The target was a bacterial nuclear transport factor 2 family protein.

Target sequence: MTESIIVRVVNQYMAAWNTADAGIRNGLLRDCWSERGNYIDPTVVLAGRDALAMHIAQVQSRRPGAKLEFMSGVDVHHNVVRFLWRLVRADGTAGETSIDFGEIGSDLKLTKIVGFFGAVPMLPK

Starting binder, a nanobody numbered sequentially along its chain: QLQLVESGGGLVQAGGSMRLSCAASRNISGYSMGWHRQAPGKQRELVAKISGGSTYYADSVKGRFTISRDNTKNTVYLQMNSLKVEDTAVYYCAADDYAGLEDYWGQGTQVTVSS

In silico complex, binder last:
């Protein structure tokens, strides 16, 4: 039960990235993202739902027609998740596969996403 | 927003060497970093790129130019050896995040190779 709720929350999060409609995005984020939830990737550090909504809108403006697609299922244990994704542009080209790590709060919403882009570093030596 | 500032350009004689630096305003570990150049009347072209541990060089500079990065200083370098007059151009530093969400460009630094 809890695992299927967590997967639904992650699917809502991805859907929020993939809509051009700001009203629909804001509704999806209200359902899946804690008001004070934190988003971190190599390009930005964002505090709160409103900052994430604005960032998504900016990315969509710079990349019209682009969509995030899952490159894995959602891996869940306790209240933490990970999944692979990539950005596919309107012309069909794609960014490198990236990973998100997330945390689900007691309100059954994402309280944190930490993203790492591209291949993991090779071992030193 | 990531800012890139190039430095190290100037006048150099053919056969000489020069090192360009690109200082980033924050952590560059999530970016593919590259150098592009634009000669007068020509289109901007990719010169060198470093992505993780992999490097790429245009055929016209292979063996003469070396790209490197120092993530602790948020800096990318282009070492240019055996310079030729045809290397004269404005050189631009560029950053593309690996996921493809953002790309950033510096304002460029002039390199002039005199005979």
């Amino acid at each position: 039960m809890t695992e299927s709720i967590i997967v639904r929350v992650v699917n809502q999060y991805m859907a929020a990235w993939n809509t051009a409609d700001a009203g629909i995005r804001n509704g999806l984020l209200r359902d899946c993202w804690s008001e004070r939830g934190n988003y971190i990737d190599p390009t930005v550090v964002l505090a709160g739902r409103d900052a994430l909504a604005m960032h998504i809108a900016q990315v969509q403006s710079r990349r019209p027609g682009a969509k995030l697609e899952f490159m894995s299922g959602v891996d869940v244990h306790h209240n933490v998740v990970r999944f692979l994704w990539r950005l596919v542009r309107a012309d069909g080209t794609a960014g490198e596969t990236s990973i998100d790590f997330g945390e689900i709060g007691s309100d059954l919403k994402l309280t944190k996403i930490v993203g790492f882009f591209g291949a993991v570093p090779m071992l030193p030596k | 927003q990531l800012q890139l500032v190039e430095s190290g350009g100037g006048l150099v004689q053919a056969g000489g060497s020069m090192r360009l630096s690109c200082a980033a305003s924050r952590n560059i570990s999530g970016y593919s970093m590259g150098w592009h150049r634009q000669a007068p009347g020509k289109q901007r072209e990719l010169v060198a790129k470093i992505s993780g541990g992999s490097t790429y060089y245009a055929d016209s500079v292979k063996g003469r130019f070396t790209i490197s990065r120092d993530n602790t200083k948020n800096t990318v370098y282009l070492q240019m050896n055996s310079l030729k007059v045809e290397d004269t151009a404005v050189y631009y530093c560029a950053a593309d995040d690996y996921a493809g969400l953002e790309d950033y460009w510096g304002q460029g630094t002039q390199v002039t190779v005199s005979s």

All structures and binding changes described here came from a computational model, and none was measured.

## Variant 1: p.Ala99Leu

The first edit enlarged Ala99 in the binder's CDR3 loop, which rested against target Trp85 and Phe117. By the model's estimate, p.Ala99Leu probably impaired binding severely, so the starting design remained the baseline. The variant could not be placed reliably on the target. The space beside the two aromatic rings may have fitted a methyl group and little more.

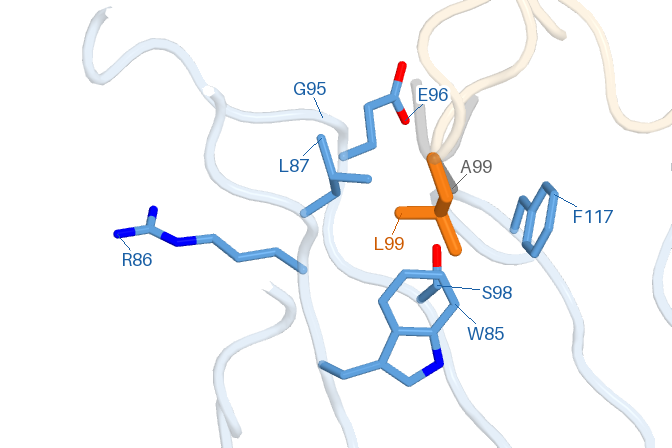
The p.Ala99Leu variant is overlaid on the baseline pose near target Trp85 and Phe117, with the old side chain gray, the new one orange and target residues blue. Throughout, dashed lines are the polar contacts of just the one model drawn; the text counts only contacts that most of the models share.

## Variant 2: p.Ala99Tyr

Consider p.Ala99Tyr, which offered an aromatic ring where alanine met target Trp85 and Phe117. Predicted binding was far worse, and the edit was dropped. No dependable binding geometry emerged. Aromatic rings can stack favorably, but only with enough room, which tyrosine presumably lacked.

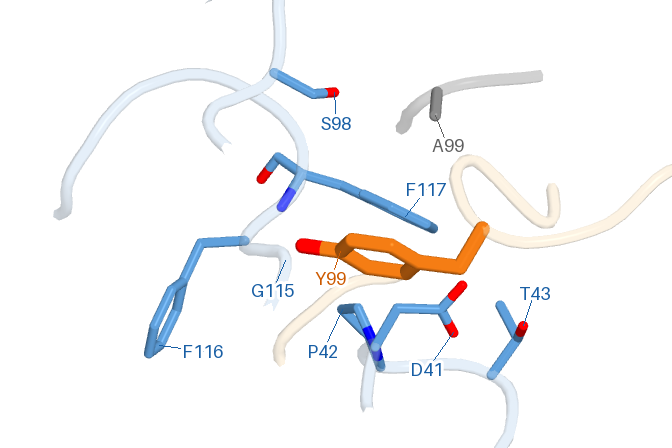
The p.Ala99Tyr variant is overlaid on the baseline pose near target Thr43 and Phe117.

## Variant 3: p.Glu102Asp

This edit shortened CDR3 Glu102, which formed a salt bridge with target Arg62. The change hurt predicted binding and was not kept. The modelled complex was uncertain, but preserving the charge was evidently insufficient. A carboxylate held closer to the backbone may have disturbed the loop's shape.

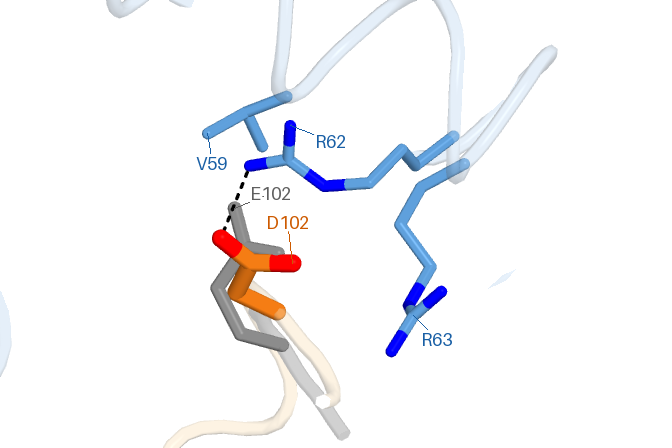
The p.Glu102Asp edit is shown with target Val59, Arg62 and Arg63.

## Variant 4: p.Tyr31Lys

In the binder's CDR1 loop, lysine replaced Tyr31, which lay against target Thr43. Given p.Tyr31Lys, the model expected diminished binding, and tyrosine stayed. New contacts could not be assigned with confidence. A flexible, charged chain was probably a poor substitute for a broad ring against threonine.

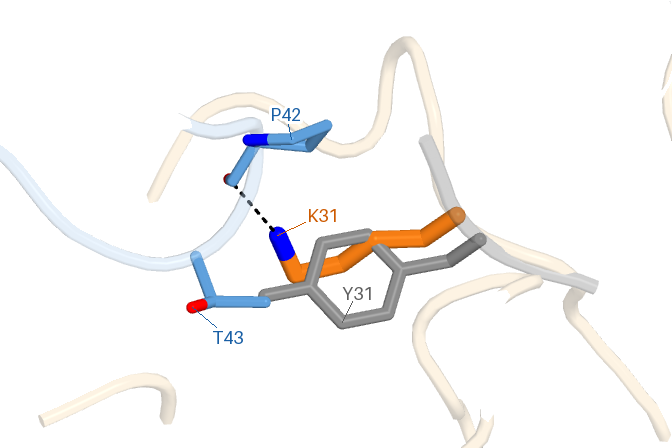
The p.Tyr31Lys edit appears beside target Pro42 and Thr43.

## Variant 5: p.Asp96Glu

Binder Asp96, in CDR3, had no consistent contact with the target, and this edit lengthened it by one methylene group. Grafting p.Asp96Glu onto the baseline improved its predicted grip, and the variant became the new baseline. The binder's Glu96 formed salt bridges with target Arg63 and Arg89. The added length apparently brought the same negative charge within reach of both arginines.

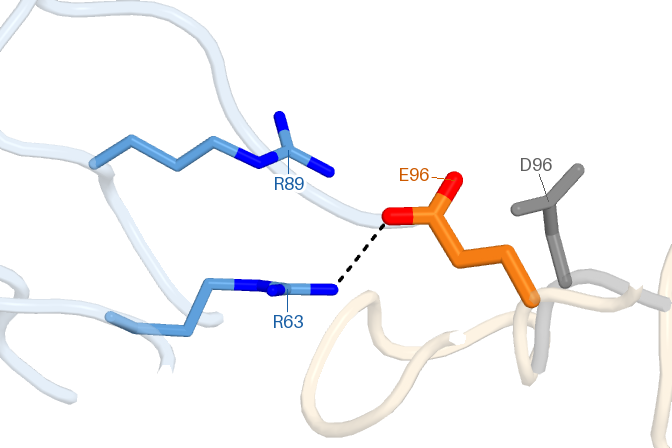
The p.Asp96Glu edit is shown with target Arg63 and Arg89.

## Variant 6: p.Tyr31Phe

This edit removed the hydroxyl from binder Tyr31, the neighbor of target Thr43. In the model, p.Tyr31Phe probably made no difference to binding, and the baseline kept tyrosine. Phenylalanine still met target Thr43 and also touched Pro42, suggesting that the ring supplied the useful contact and the hydroxyl was dispensable.

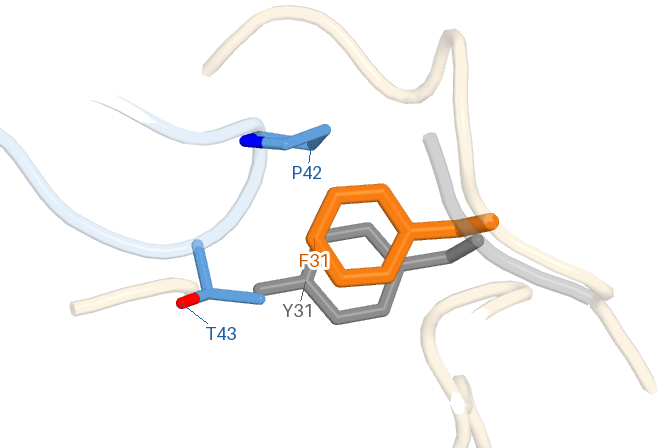
Target Pro42 and Thr43 are drawn beside the p.Tyr31Phe edit.

## Variant 7: p.Glu102Gly

Consider p.Glu102Gly, which removed a binder side chain that now leaned on target Thr43 and Arg62 and formed a salt bridge with the latter. Predicted binding improved, and the edit joined p.Asp96Glu in the baseline. Glycine only grazed target Arg62 and Arg63, so contacts did not explain the gain. Its backbone freedom may have let CDR3 settle more comfortably. Together with the aspartate result, this suggested that loop shape mattered more here than charge.

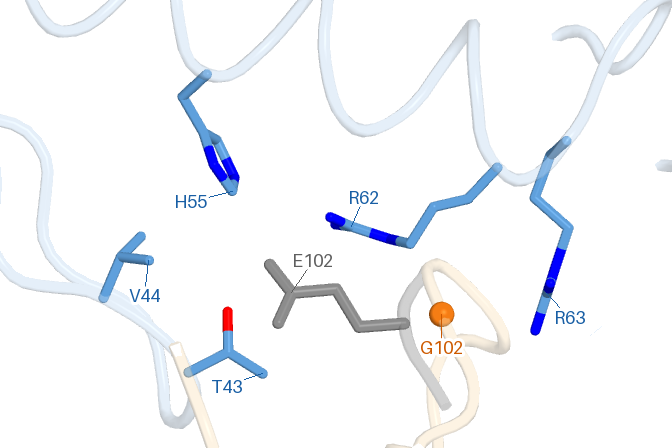
The p.Glu102Gly edit appears with target Thr43, Arg62 and Arg63.

## Variant 8: p.Gly100Trp

Tryptophan replaced CDR3 Gly100, whose backbone formed a hydrogen bond with target Arg63. The change badly hurt predicted binding and was discarded. The model found no trustworthy placement for the variant. The large indole may have crowded the target, or the loop may have needed backbone angles that only glycine readily adopts.

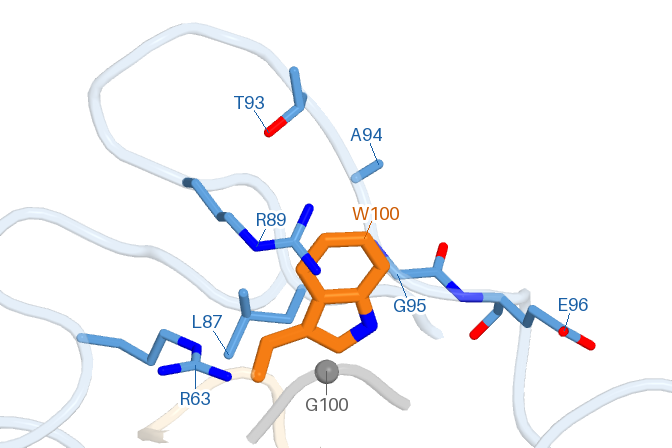
The p.Gly100Trp variant is overlaid on the baseline pose near target Arg63, Leu87 and Arg89.

## Variant 9: p.Tyr31His

Here a smaller, more polar ring replaced binder Tyr31, which rested on target Thr43. Given p.Tyr31His, the model expected weaker binding, and the baseline stood. Histidine made no lasting target contact. Binder Arg26 and Asp97 also lost contacts with target Thr43, as did binder Tyr98 with target Phe117. Binder Leu101 gained contacts with target Trp17 and Arg63, and binder Asp103 with target Arg62, apparently without compensating. A six-membered ring may therefore have helped seat both loops.

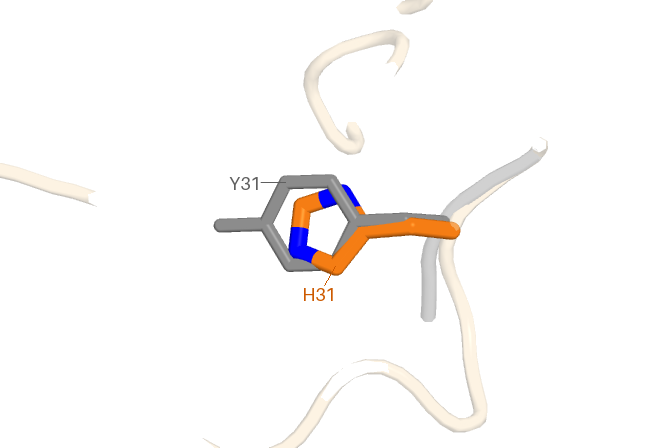
The p.Tyr31His edit is shown with the old binder overlaid on the new pose and no target residue near enough to draw.

## Variant 10: p.Tyr98Gly

This edit removed the side chain of CDR3 Tyr98, which lay across target Glu96, Phe117 and Gly118 and shared a backbone hydrogen bond with that glutamate. Grafting p.Tyr98Gly onto the baseline greatly loosened its predicted grip, so tyrosine was retained. The backbone bond survived, but the packing vanished. Binder Arg26 and Tyr31 also lost contacts with target Thr43, and binder Leu101 lost its hydrogen bond to target Arg62. The ring probably both buried surface and steadied its neighbors.

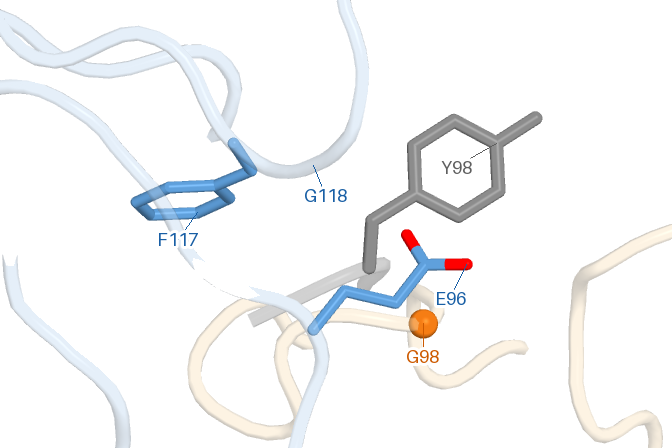
The p.Tyr98Gly edit is shown with target Glu96, Phe117 and Gly118.

## Variant 11: p.Ala99Met

An unbranched, flexible side chain replaced binder Ala99 beside target Trp85 and Phe117. According to the model, p.Ala99Met probably impaired binding greatly, and it was set aside. The complex was too uncertain to interpret. Since even pliable methionine fared like leucine and tyrosine, size seemed to be the limit.

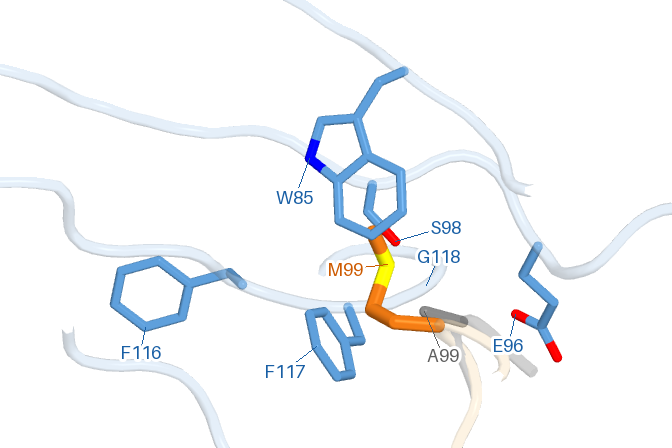
The p.Ala99Met variant is overlaid on the baseline pose near target Trp85 and Phe117.

## Variant 12: p.Tyr98Ser

Consider p.Tyr98Ser, which put a small polar residue where the binder's ring covered target Glu96, Phe117 and Gly118. Predicted binding fell sharply, and the edit was rejected. Serine kept the backbone bond and packing with target Glu96 but reached neither of the others, and binder Arg26 lost its hydrogen bond to target Thr43. This pointed to the missing ring, rather than glycine's flexibility alone, as the likely cause of both losses at this position.

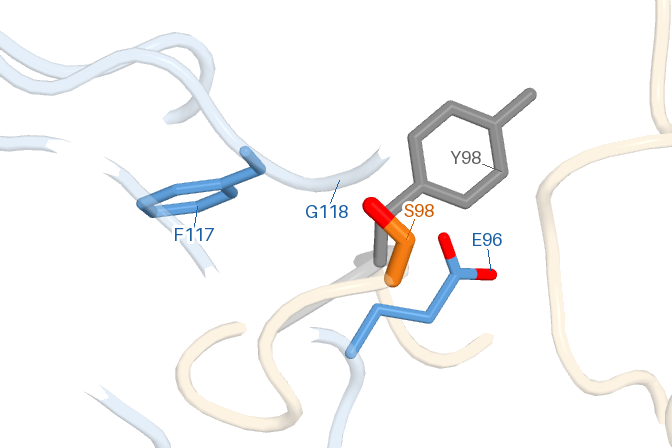
Target Glu96, Phe117 and Gly118 are drawn around the p.Tyr98Ser edit.

## Variant 13: p.Leu101Glu

Glutamate replaced CDR3 Leu101, which nestled among target Val59, Trp85, Leu87 and Phe117 while its backbone bonded to target Arg62. The change severely hurt predicted binding, and leucine stayed. No reliable arrangement of the complex was found. Burying a carboxylate among these nonpolar residues would probably have stripped away its water with little in return.

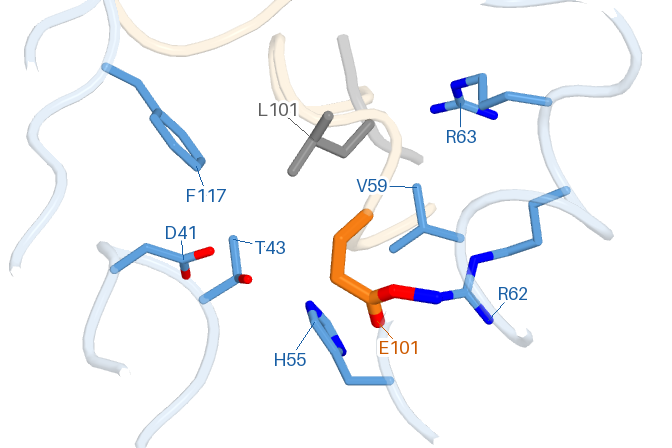
The p.Leu101Glu edit appears with target Val59, Arg62 and Phe117.

## Variant 14: p.Asp103Glu

This edit lengthened CDR3 Asp103, the salt bridge partner of target Arg63. Given p.Asp103Glu, the model expected essentially unaltered binding, so aspartate remained. Glutamate made only glancing contact with that arginine. The original bridge may have contributed little, perhaps because binder Glu96 also engaged target Arg63.

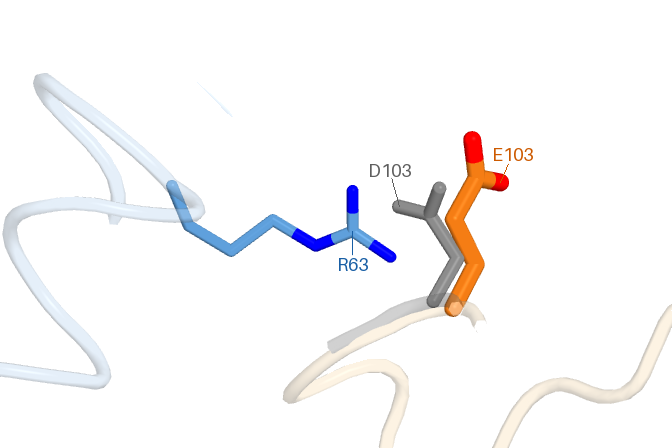
The p.Asp103Glu edit is shown beside target Arg63.

## Variant 15: p.Leu101Met

Methionine replaced binder Leu101 in the pocket lined by target Val59, Trp85, Leu87 and Phe117. Grafting p.Leu101Met onto the baseline left its predicted grip about the same, and the edit was not adopted. Methionine kept the contacts with target Val59 and Trp85 and the backbone bond to Arg62, while trading Leu87 and Phe117 for Trp17. One set of nonpolar contacts apparently served as well as the other.

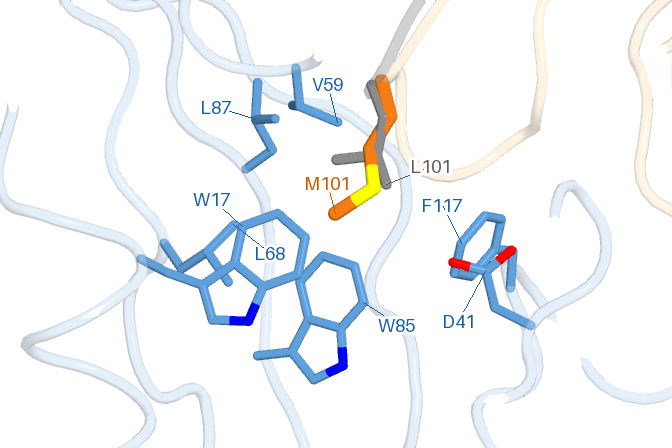
The p.Leu101Met edit appears among target Trp17, Val59, Trp85, Leu87 and Phe117.

## Variant 16: p.Ala99Arg

This edit added length and positive charge where binder Ala99 touched target Trp85 and Phe117. On the model's evidence, p.Ala99Arg probably weakened binding drastically, and alanine was kept. The variant's position on the target remained unresolved. Arginine can interact well with aromatic faces, but it likely exceeded the available space, as the other replacements seemed to.

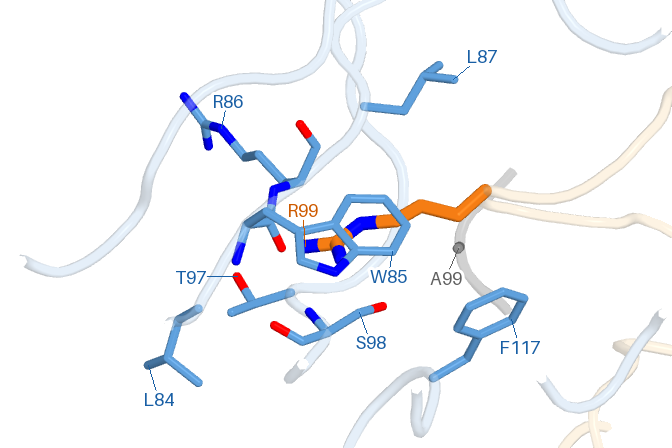
The p.Ala99Arg variant is overlaid on the baseline pose near target Trp85, Leu87 and Phe117.

## Variant 17: p.Leu101Arg

Consider p.Leu101Arg, which introduced a positive charge where the binder's leucine met target Val59, Trp85, Leu87 and Phe117. Predicted binding was far weaker, and the baseline held. Arginine lay against target Trp17, Tyr39, Leu68, Trp85 and Phe117, with a hydrogen bond to Tyr39 and a salt bridge to Asp100.

The binder shifted, however. Its Arg26, Tyr31 and Asp97 lost contacts with target Thr43, although its Tyr104 now touched that residue and its Asp103 paired with target Arg62. Burying a charge and displacing the loops probably cost more than the new interactions repaid.

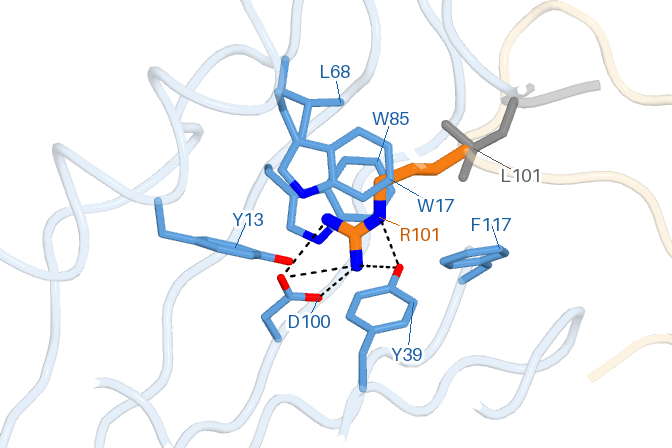
The p.Leu101Arg edit is shown with target Trp17, Tyr39, Trp85 and Asp100.

## Variant 18: p.Gly30Ser

Serine replaced CDR1 Gly30, which only brushed target Pro42. The change helped predicted binding and was carried into the baseline. Ser30 rested against the proline, so the small side chain probably filled a gap. It may also have made the loop less flexible.

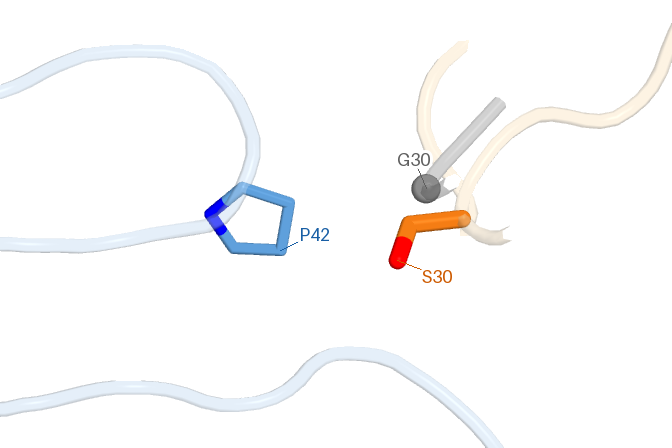
The p.Gly30Ser edit appears beside target Pro42.

## The resulting design

The best design combined p.Gly30Ser, p.Asp96Glu and p.Glu102Gly. It was predicted to bind far better than the start, with moderate confidence in the modelled interface.

Final sequence: QLQLVESGGGLVQAGGSMRLSCAASRNISSYSMGWHRQAPGKQRELVAKISGGSTYYADSVKGRFTISRDNTKNTVYLQMNSLKVEDTAVYYCAAEDYAGLGDYWGQGTQVTVSS

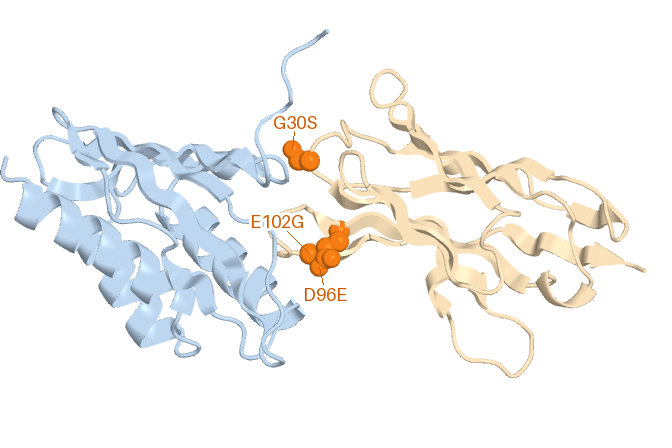
The whole final complex is shown with the target pale blue, the binder pale orange and the side chains that differ from the start as orange spheres.

The predictions favored a binder whose CDR3 fitted closely around target Trp85 and Phe117. That meant tyrosine's ring at binder position 98, a small alanine at 99, glycine at 100 and a nonpolar leucine or methionine at 101. Binder Asp97 also contacted target Thr43 and Phe117, but was never varied. Around this core, the model preferred glutamate at 96 to reach target Arg63 and Arg89 and glycine at 102, and it accepted either acidic residue at 103. In CDR1, it favored serine at 30 and tyrosine or phenylalanine at 31, facing target Pro42 and Thr43.

The edits to avoid, judging by the largest predicted losses, were those that added bulk at binder positions 99 or 100, removed the ring at 98 or placed either charge at 101. Lysine or histidine at 31 and aspartate at 102 were also disfavored, though less severely.